The surface this nanobody covers is a helix studded with arginines and alanines, together with the loops and short helical turn beside it. It belongs to an Mth938-like domain-containing protein from Sphingomonadaceae. All structures and outcomes here come from computer modelling, with no laboratory measurement behind them.

The target sequence: MKDDVFPDGLLLSPVRALAWADAPGVDALTVAALGDLFATESRPEFLLLGTGAGLRQPPRAFVRAVEALGIGVEAMDSRAAARAWGVLRAEDRQIVAALLPL

The starting nanobody: QVQLVESGGGLVQAGGSLRLSCAASGSIADFEFLGWYRQAPGKQRELVAAIIRGLPIQYADSVKGRFTLSRDNAKNTVYLQMNSLKPEDTAVYYCNVADWDDYWGQGTQVTVSS

Folding the sequences together gives this model.
Amino acid sequence: MKDDVFPDGLLLSPVRALAWADAPGVDALTVAALGDLFATESRPEFLLLGTGAGLRQPPRAFVRAVEALGIGVEAMDSRAAARAWGVLRAEDRQIVAALLPL
Amino acid sequence: QVQLVESGGGLVQAGGSLRLSCAASGSIADFEFLGWYRQAPGKQRELVAAIIRGLPIQYADSVKGRFTLSRDNAKNTVYLQMNSLKPEDTAVYYCNVADWDDYWGQGTQVTVSS
């Protein structure tokens, strides 16, 4: 994965990586914007949320909604999230990620 | 901001019913998340039921089929109908609505005696 450019953002699961077409700004995040990201065979432990070039707080409603599905939320800037993804997947952690563009 | 006041809690025999209400001081129509949580002594707060914009209503597995969440936007009120109550439903129940920030009520005690 390129280390500095995903112009559409990125949705990651254990089985695929997809361009995140029409990724919203962090302030407008909703579960609907993630498409079928959570439709995995087993429920993800948590969502790695990359908030763009810097860490920005997602809406509290977004966090509540993801947690209501039984999934934790870990927010960080998108480059940090991409690095954490690599480390956690190397440990075979069942997680998903949504990375907003830089 | 929005203030939330819960009502409808109390003492009830196992098998009984209660209806919790959460009255909001302002419009709830634009909130992305409206729900009820509960916390029993010595336990972490847990989700009971939630209305999430664009998703089916979510229920904890332990309450599915017994509890029904609804809302009345005209009255700015969220309801939790609790049927077939069990002693393990004993907890303080908290109303929550969220958008940018969380808003919480003070909680209402529900006690289910055997």

Numbering runs sequentially along each chain, rather than by an antibody scheme. At the start, the binder's F33 lies across the target helix, while CDR3 meets the helix's beginning and the binder's D102 forms salt bridges with target R60 and R64. Each variant makes one swap in the binder and is compared with the parent sequence, the best design so far.

What does W100V do in CDR3? It is predicted to bind more tightly. The tryptophan rests against target D27 and P59; valine gives up those contacts but keeps the backbone hydrogen bond to target R60. A bulky ring seems unnecessary at this edge, and V100 joins the parent sequence.

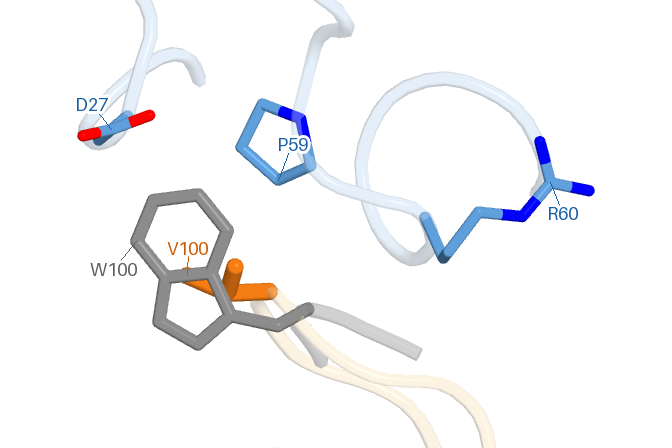
W100V beside target D27, P59 and R60, with the old side chain in gray, the new one in orange and target residues in blue. Throughout, dashed lines are the polar contacts of just the one model drawn; the text goes by what most predictions agree on, which may be fewer bonds.

How does F33I fare in CDR1? Predicted affinity is much lower. Isoleucine touches the same target residues as phenylalanine, A61, R64 and A65, although the binder's D102 loses its salt bridge to R60. A flat ring may cover this shallow surface better than a branched chain.

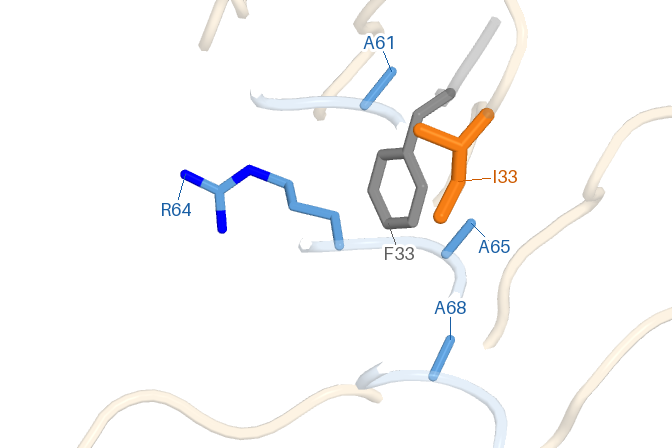
F33I with target A61, R64, A65 and A68.

What about L55Y in CDR2? This variant is predicted to bind more weakly. Tyrosine meets target V31 and L69, as leucine does. The binder's E32 gains a hydrogen bond to the V31 backbone and its I52 reaches L69, but the salt bridge from D102 to target R60 goes. This mixed exchange does not clearly explain the result.

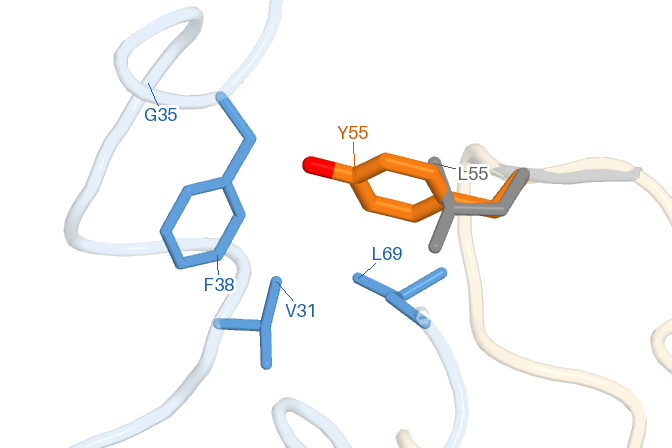
L55Y with target V31, G35, F38 and L69, the old binder overlaid on the new pose.

What happens with F33S? The result is a large predicted loss. Serine keeps contact with target A61 but lets go of R64 and A65, and the binder's L55 leaves target V31. New contacts from binder Y37 and Q58 apparently cannot replace the ring's broad nonpolar face.

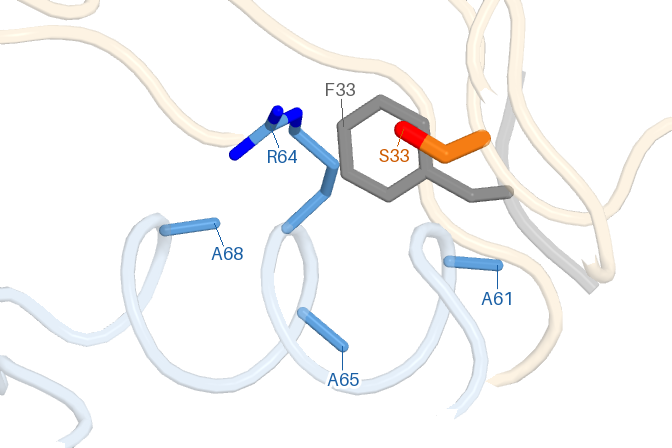
F33S with target A61, R64, A65 and A68.

How does N96Y change things in CDR3? Predicted affinity increases. Asparagine only grazes target R64, whereas tyrosine lies against it and forms a hydrogen bond. Aromatic rings make good partners for arginine, which may outweigh the loss of binder D102's salt bridge to R64 and L55's contact with target V31. The parent sequence now carries Y96 and V100.

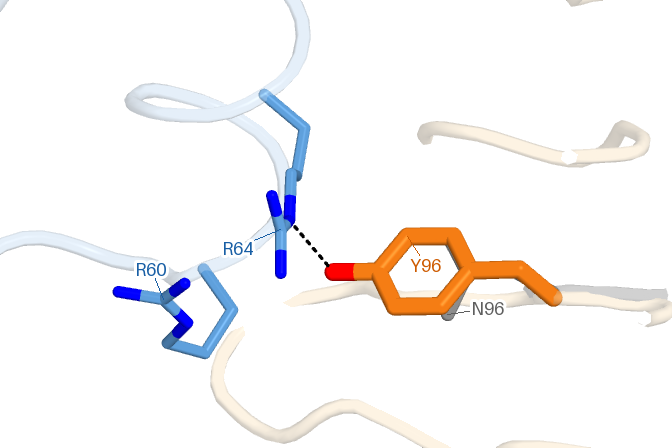
N96Y with target R60 and R64.

Does D99N make a difference? Predicted affinity is essentially unchanged. Both residues hydrogen-bond to target R60 and A61 backbone to backbone, which requires no particular side-chain charge. The parent keeps D99.

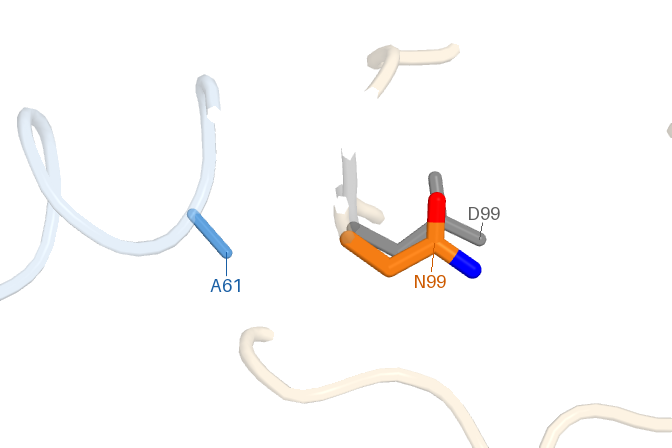
D99N beside target A61.

Where does F33V lead? It is predicted to bind far worse. Valine touches target A61 and A65 but falls short of R64, while the binder's A98 and D99 lose contacts with target R60. Nonpolar character alone seems insufficient here.

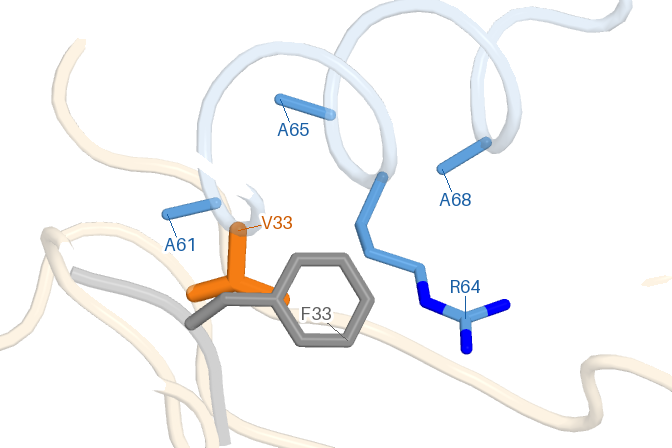
F33V with target A61, R64, A65 and A68.

What does L55Y do in the current parent? This time it brings a predicted gain. Leucine now only brushes target V31 and L69, while tyrosine settles against both and reaches F38. The binder's E32 moves from target A61 to T30 and V31, hydrogen-bonding to the V31 backbone. Binder F33 also leaves A61, and Y96 loses its hydrogen bond to target R64.

The only sequence difference from the earlier attempt is N96Y, which may position the binder so that the longer side chain can use this hydrophobic patch. Y55 is carried forward.

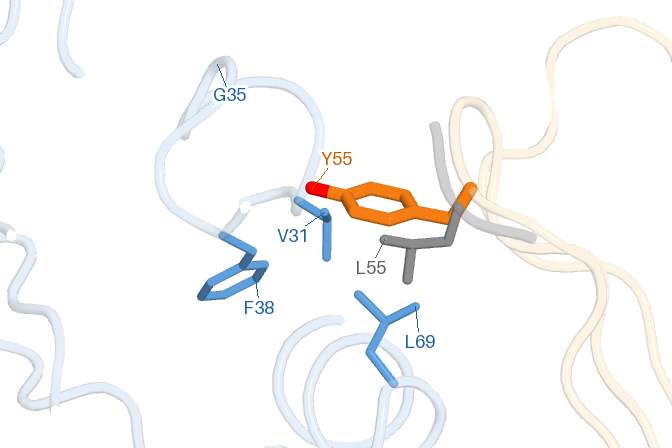
L55Y with target V31, G35, F38 and L69, the old binder superposed on the new pose.

What is the effect of A50V in CDR2? Predicted affinity decreases. Valine, like alanine, hardly reaches target A68. Meanwhile the binder's I52 loses A68, and D102 loses the salt bridge to target R64 that it has regained in this parent. The added bulk may disturb its neighbors.

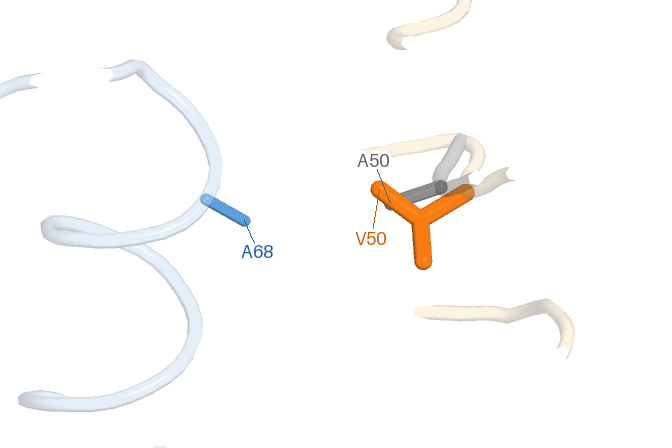
A50V beside target A68.

How does Y96S compare? It is predicted to bind much more weakly. Serine hydrogen-bonds to target R64 but lacks tyrosine's packing against it, and the binder's F33 and Y55 lose target A68 and F38, respectively. The ring probably matters more than a hydrogen bond.

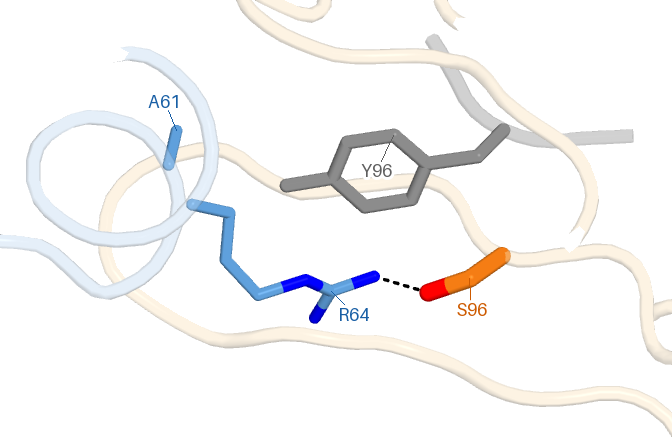
Y96S with target A61 and R64.

And Y96W? Predicted affinity falls sharply. Tryptophan still rests against target R64, but the binder's F33 no longer does. The larger ring system may interfere with the way these binder positions share the arginine.

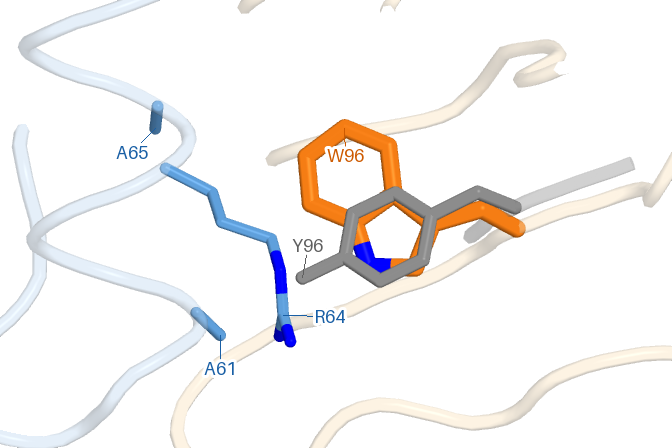
Y96W with target A61, R64 and A65.

What comes of A50M? The variant is predicted to bind far worse. Alanine's faint contact with target A68 gives way to no stable contact at all. Binder F33 picks up target V31 and A61, while E32 loses its hydrogen bonds to the backbone of target V31 and A32. As with valine, extra size seems to upset the surrounding fit.

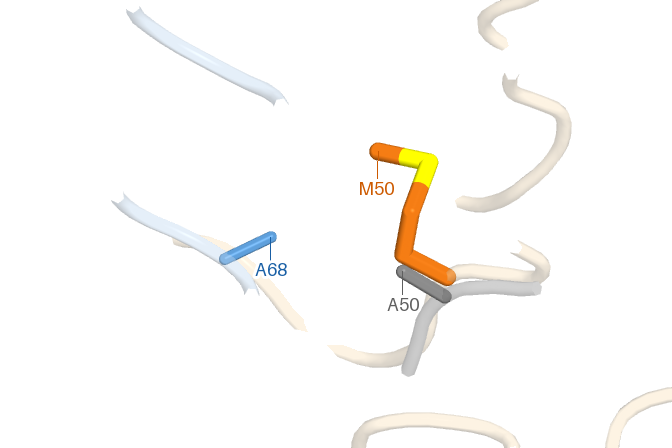
A50M beside target A68.

How does V100F turn out? Predicted affinity is lower. Valine now sits against target A28; phenylalanine instead meets D27 and P59 and makes a backbone hydrogen bond to R60, much as the original tryptophan did. Both aromatics trail valine, suggesting that a compact side chain suits this spot.

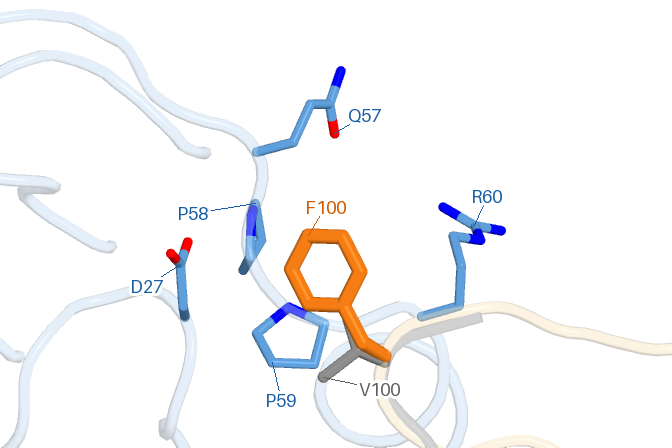
V100F with target D27, Q57, P58, P59 and R60, the old binder overlaid on the new pose.

What follows from E32K in CDR1? There is a large predicted loss. Glutamate nestles against target T30 and V31 and hydrogen-bonds to the backbone of V31 and A32. With lysine, the model finds no reliable placement for the binder. Backbone NH groups at the start of a helix welcome a carboxylate, a role lysine presumably cannot fill.

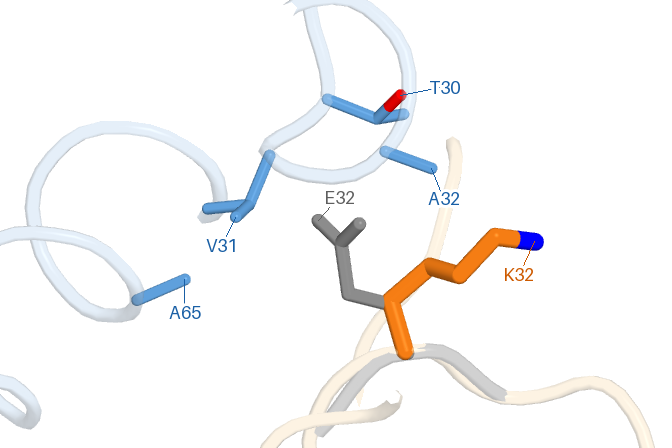
E32K with target T30, V31, A32 and A65, the variant overlaid on the earlier design's pose.

What does D99N do now that Y55 and Y96 are present? It is predicted to bind more weakly. Aspartate only skims target A61 in this parent, while asparagine makes backbone hydrogen bonds to R60 and A61. Those added bonds leave the outcome unexplained.

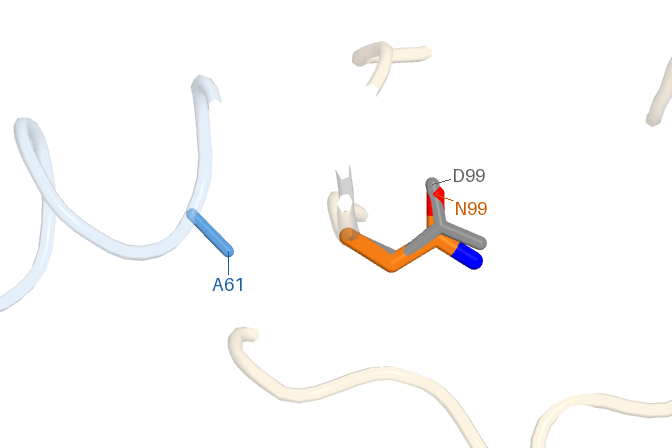
D99N beside target A61, the old binder overlaid on the new pose.

What happens with I52A in CDR2? Predicted affinity is much lower. Isoleucine spans target A65, A68 and L69, but alanine reaches only A65. The binder's E32 also abandons target T30 and V31 for A61. Isoleucine's bulk probably both covers the helix and steadies the pose.

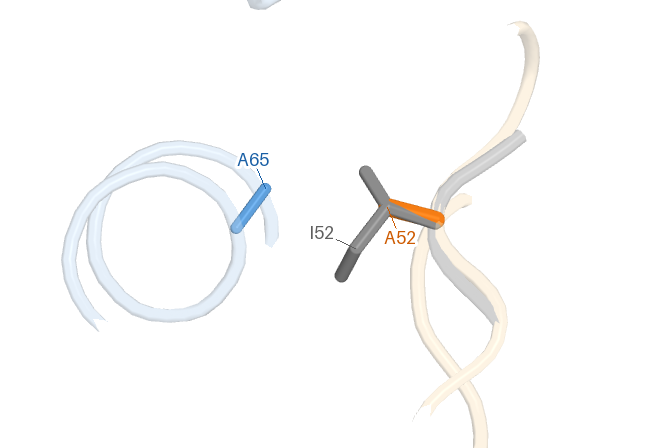
I52A beside target A65, the old binder overlaid on the new pose.

How does F33L perform? It is predicted to bind worse. Phenylalanine now covers target R64, A65 and A68; leucine retains only A65, which the binder's I52 loses. The predicted drop is milder than for the other swaps here, though those were made in earlier parents.

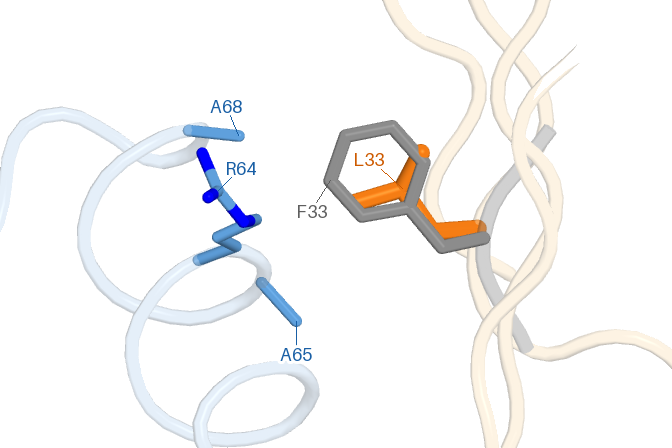
F33L with target R64, A65 and A68.

Does A98S matter in CDR3? Predicted affinity stays about level. Alanine and serine both sit at the fringe of target A61, so the hydroxyl seems to have little to do. The parent keeps A98.

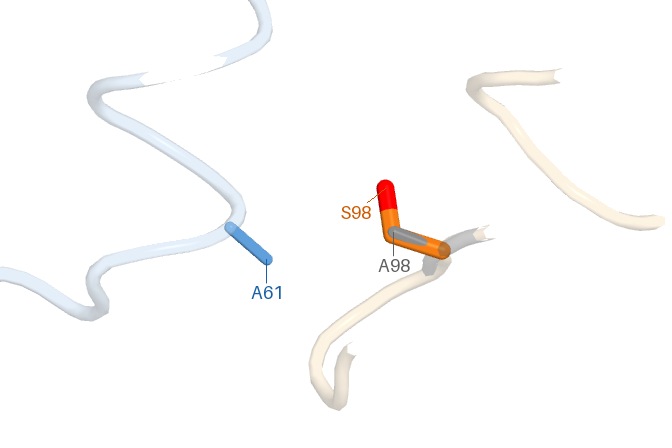
A98S beside target A61.

What about E32R? It is predicted to bind far more weakly. The model cannot settle on a trustworthy pose, so nothing can be said to replace glutamate's contacts with target T30, V31 and A32. Like lysine, arginine is positive and donates hydrogen bonds where an acceptor is likely needed.

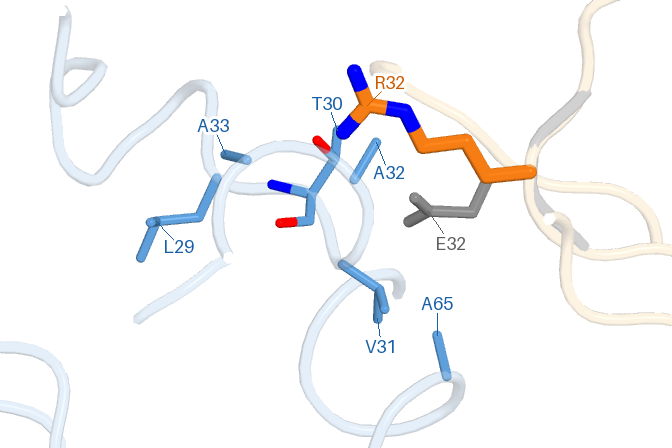
E32R with target L29, T30, V31, A32, A33 and A65, the variant overlaid on the earlier design's pose.

The best design overall combines W100V, N96Y and L55Y. It is predicted to bind much more tightly than the starting nanobody, with a confidently modelled interface.

Its sequence: QVQLVESGGGLVQAGGSLRLSCAASGSIADFEFLGWYRQAPGKQRELVAAIIRGYPIQYADSVKGRFTLSRDNAKNTVYLQMNSLKPEDTAVYYCYVADVDDYWGQGTQVTVSS

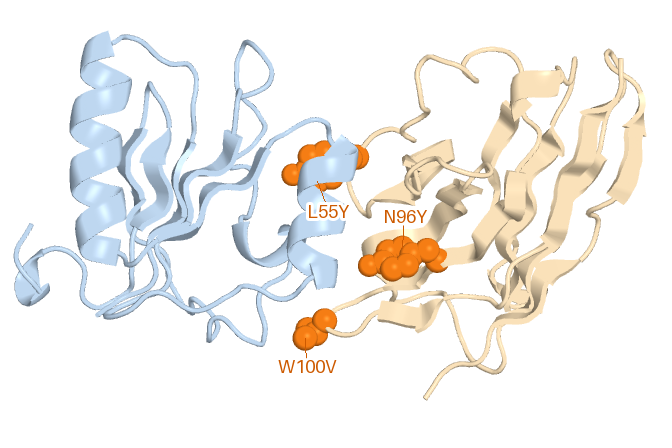
The final complex, with the target in pale blue, the binder in pale orange and the side chains that differ from the start as orange spheres.

Against this target, the predictions favor aromatic rings of a particular size around R64: phenylalanine at binder position 33 and tyrosine at 96. Binder W104 and the salt bridge from D102 also engage that arginine, though neither was varied. The target's nonpolar A65, A68 and L69 suit isoleucine at binder position 52, and its V31, F38 and L69 suit tyrosine at 55, provided Y96 is present. For the backbone of target V31 and A32, the predictions favor glutamate at binder position 32.

Around these anchors, they favor compact side chains, with alanine at binder position 50 and valine at 100. Position 98 tolerates serine, and asparagine offers no advantage over aspartate at 99. They count against a positive charge at 32, a nonaromatic residue at 33, extra bulk at 50, trimming 52 to alanine, serine or tryptophan at 96, and an aromatic ring at 100.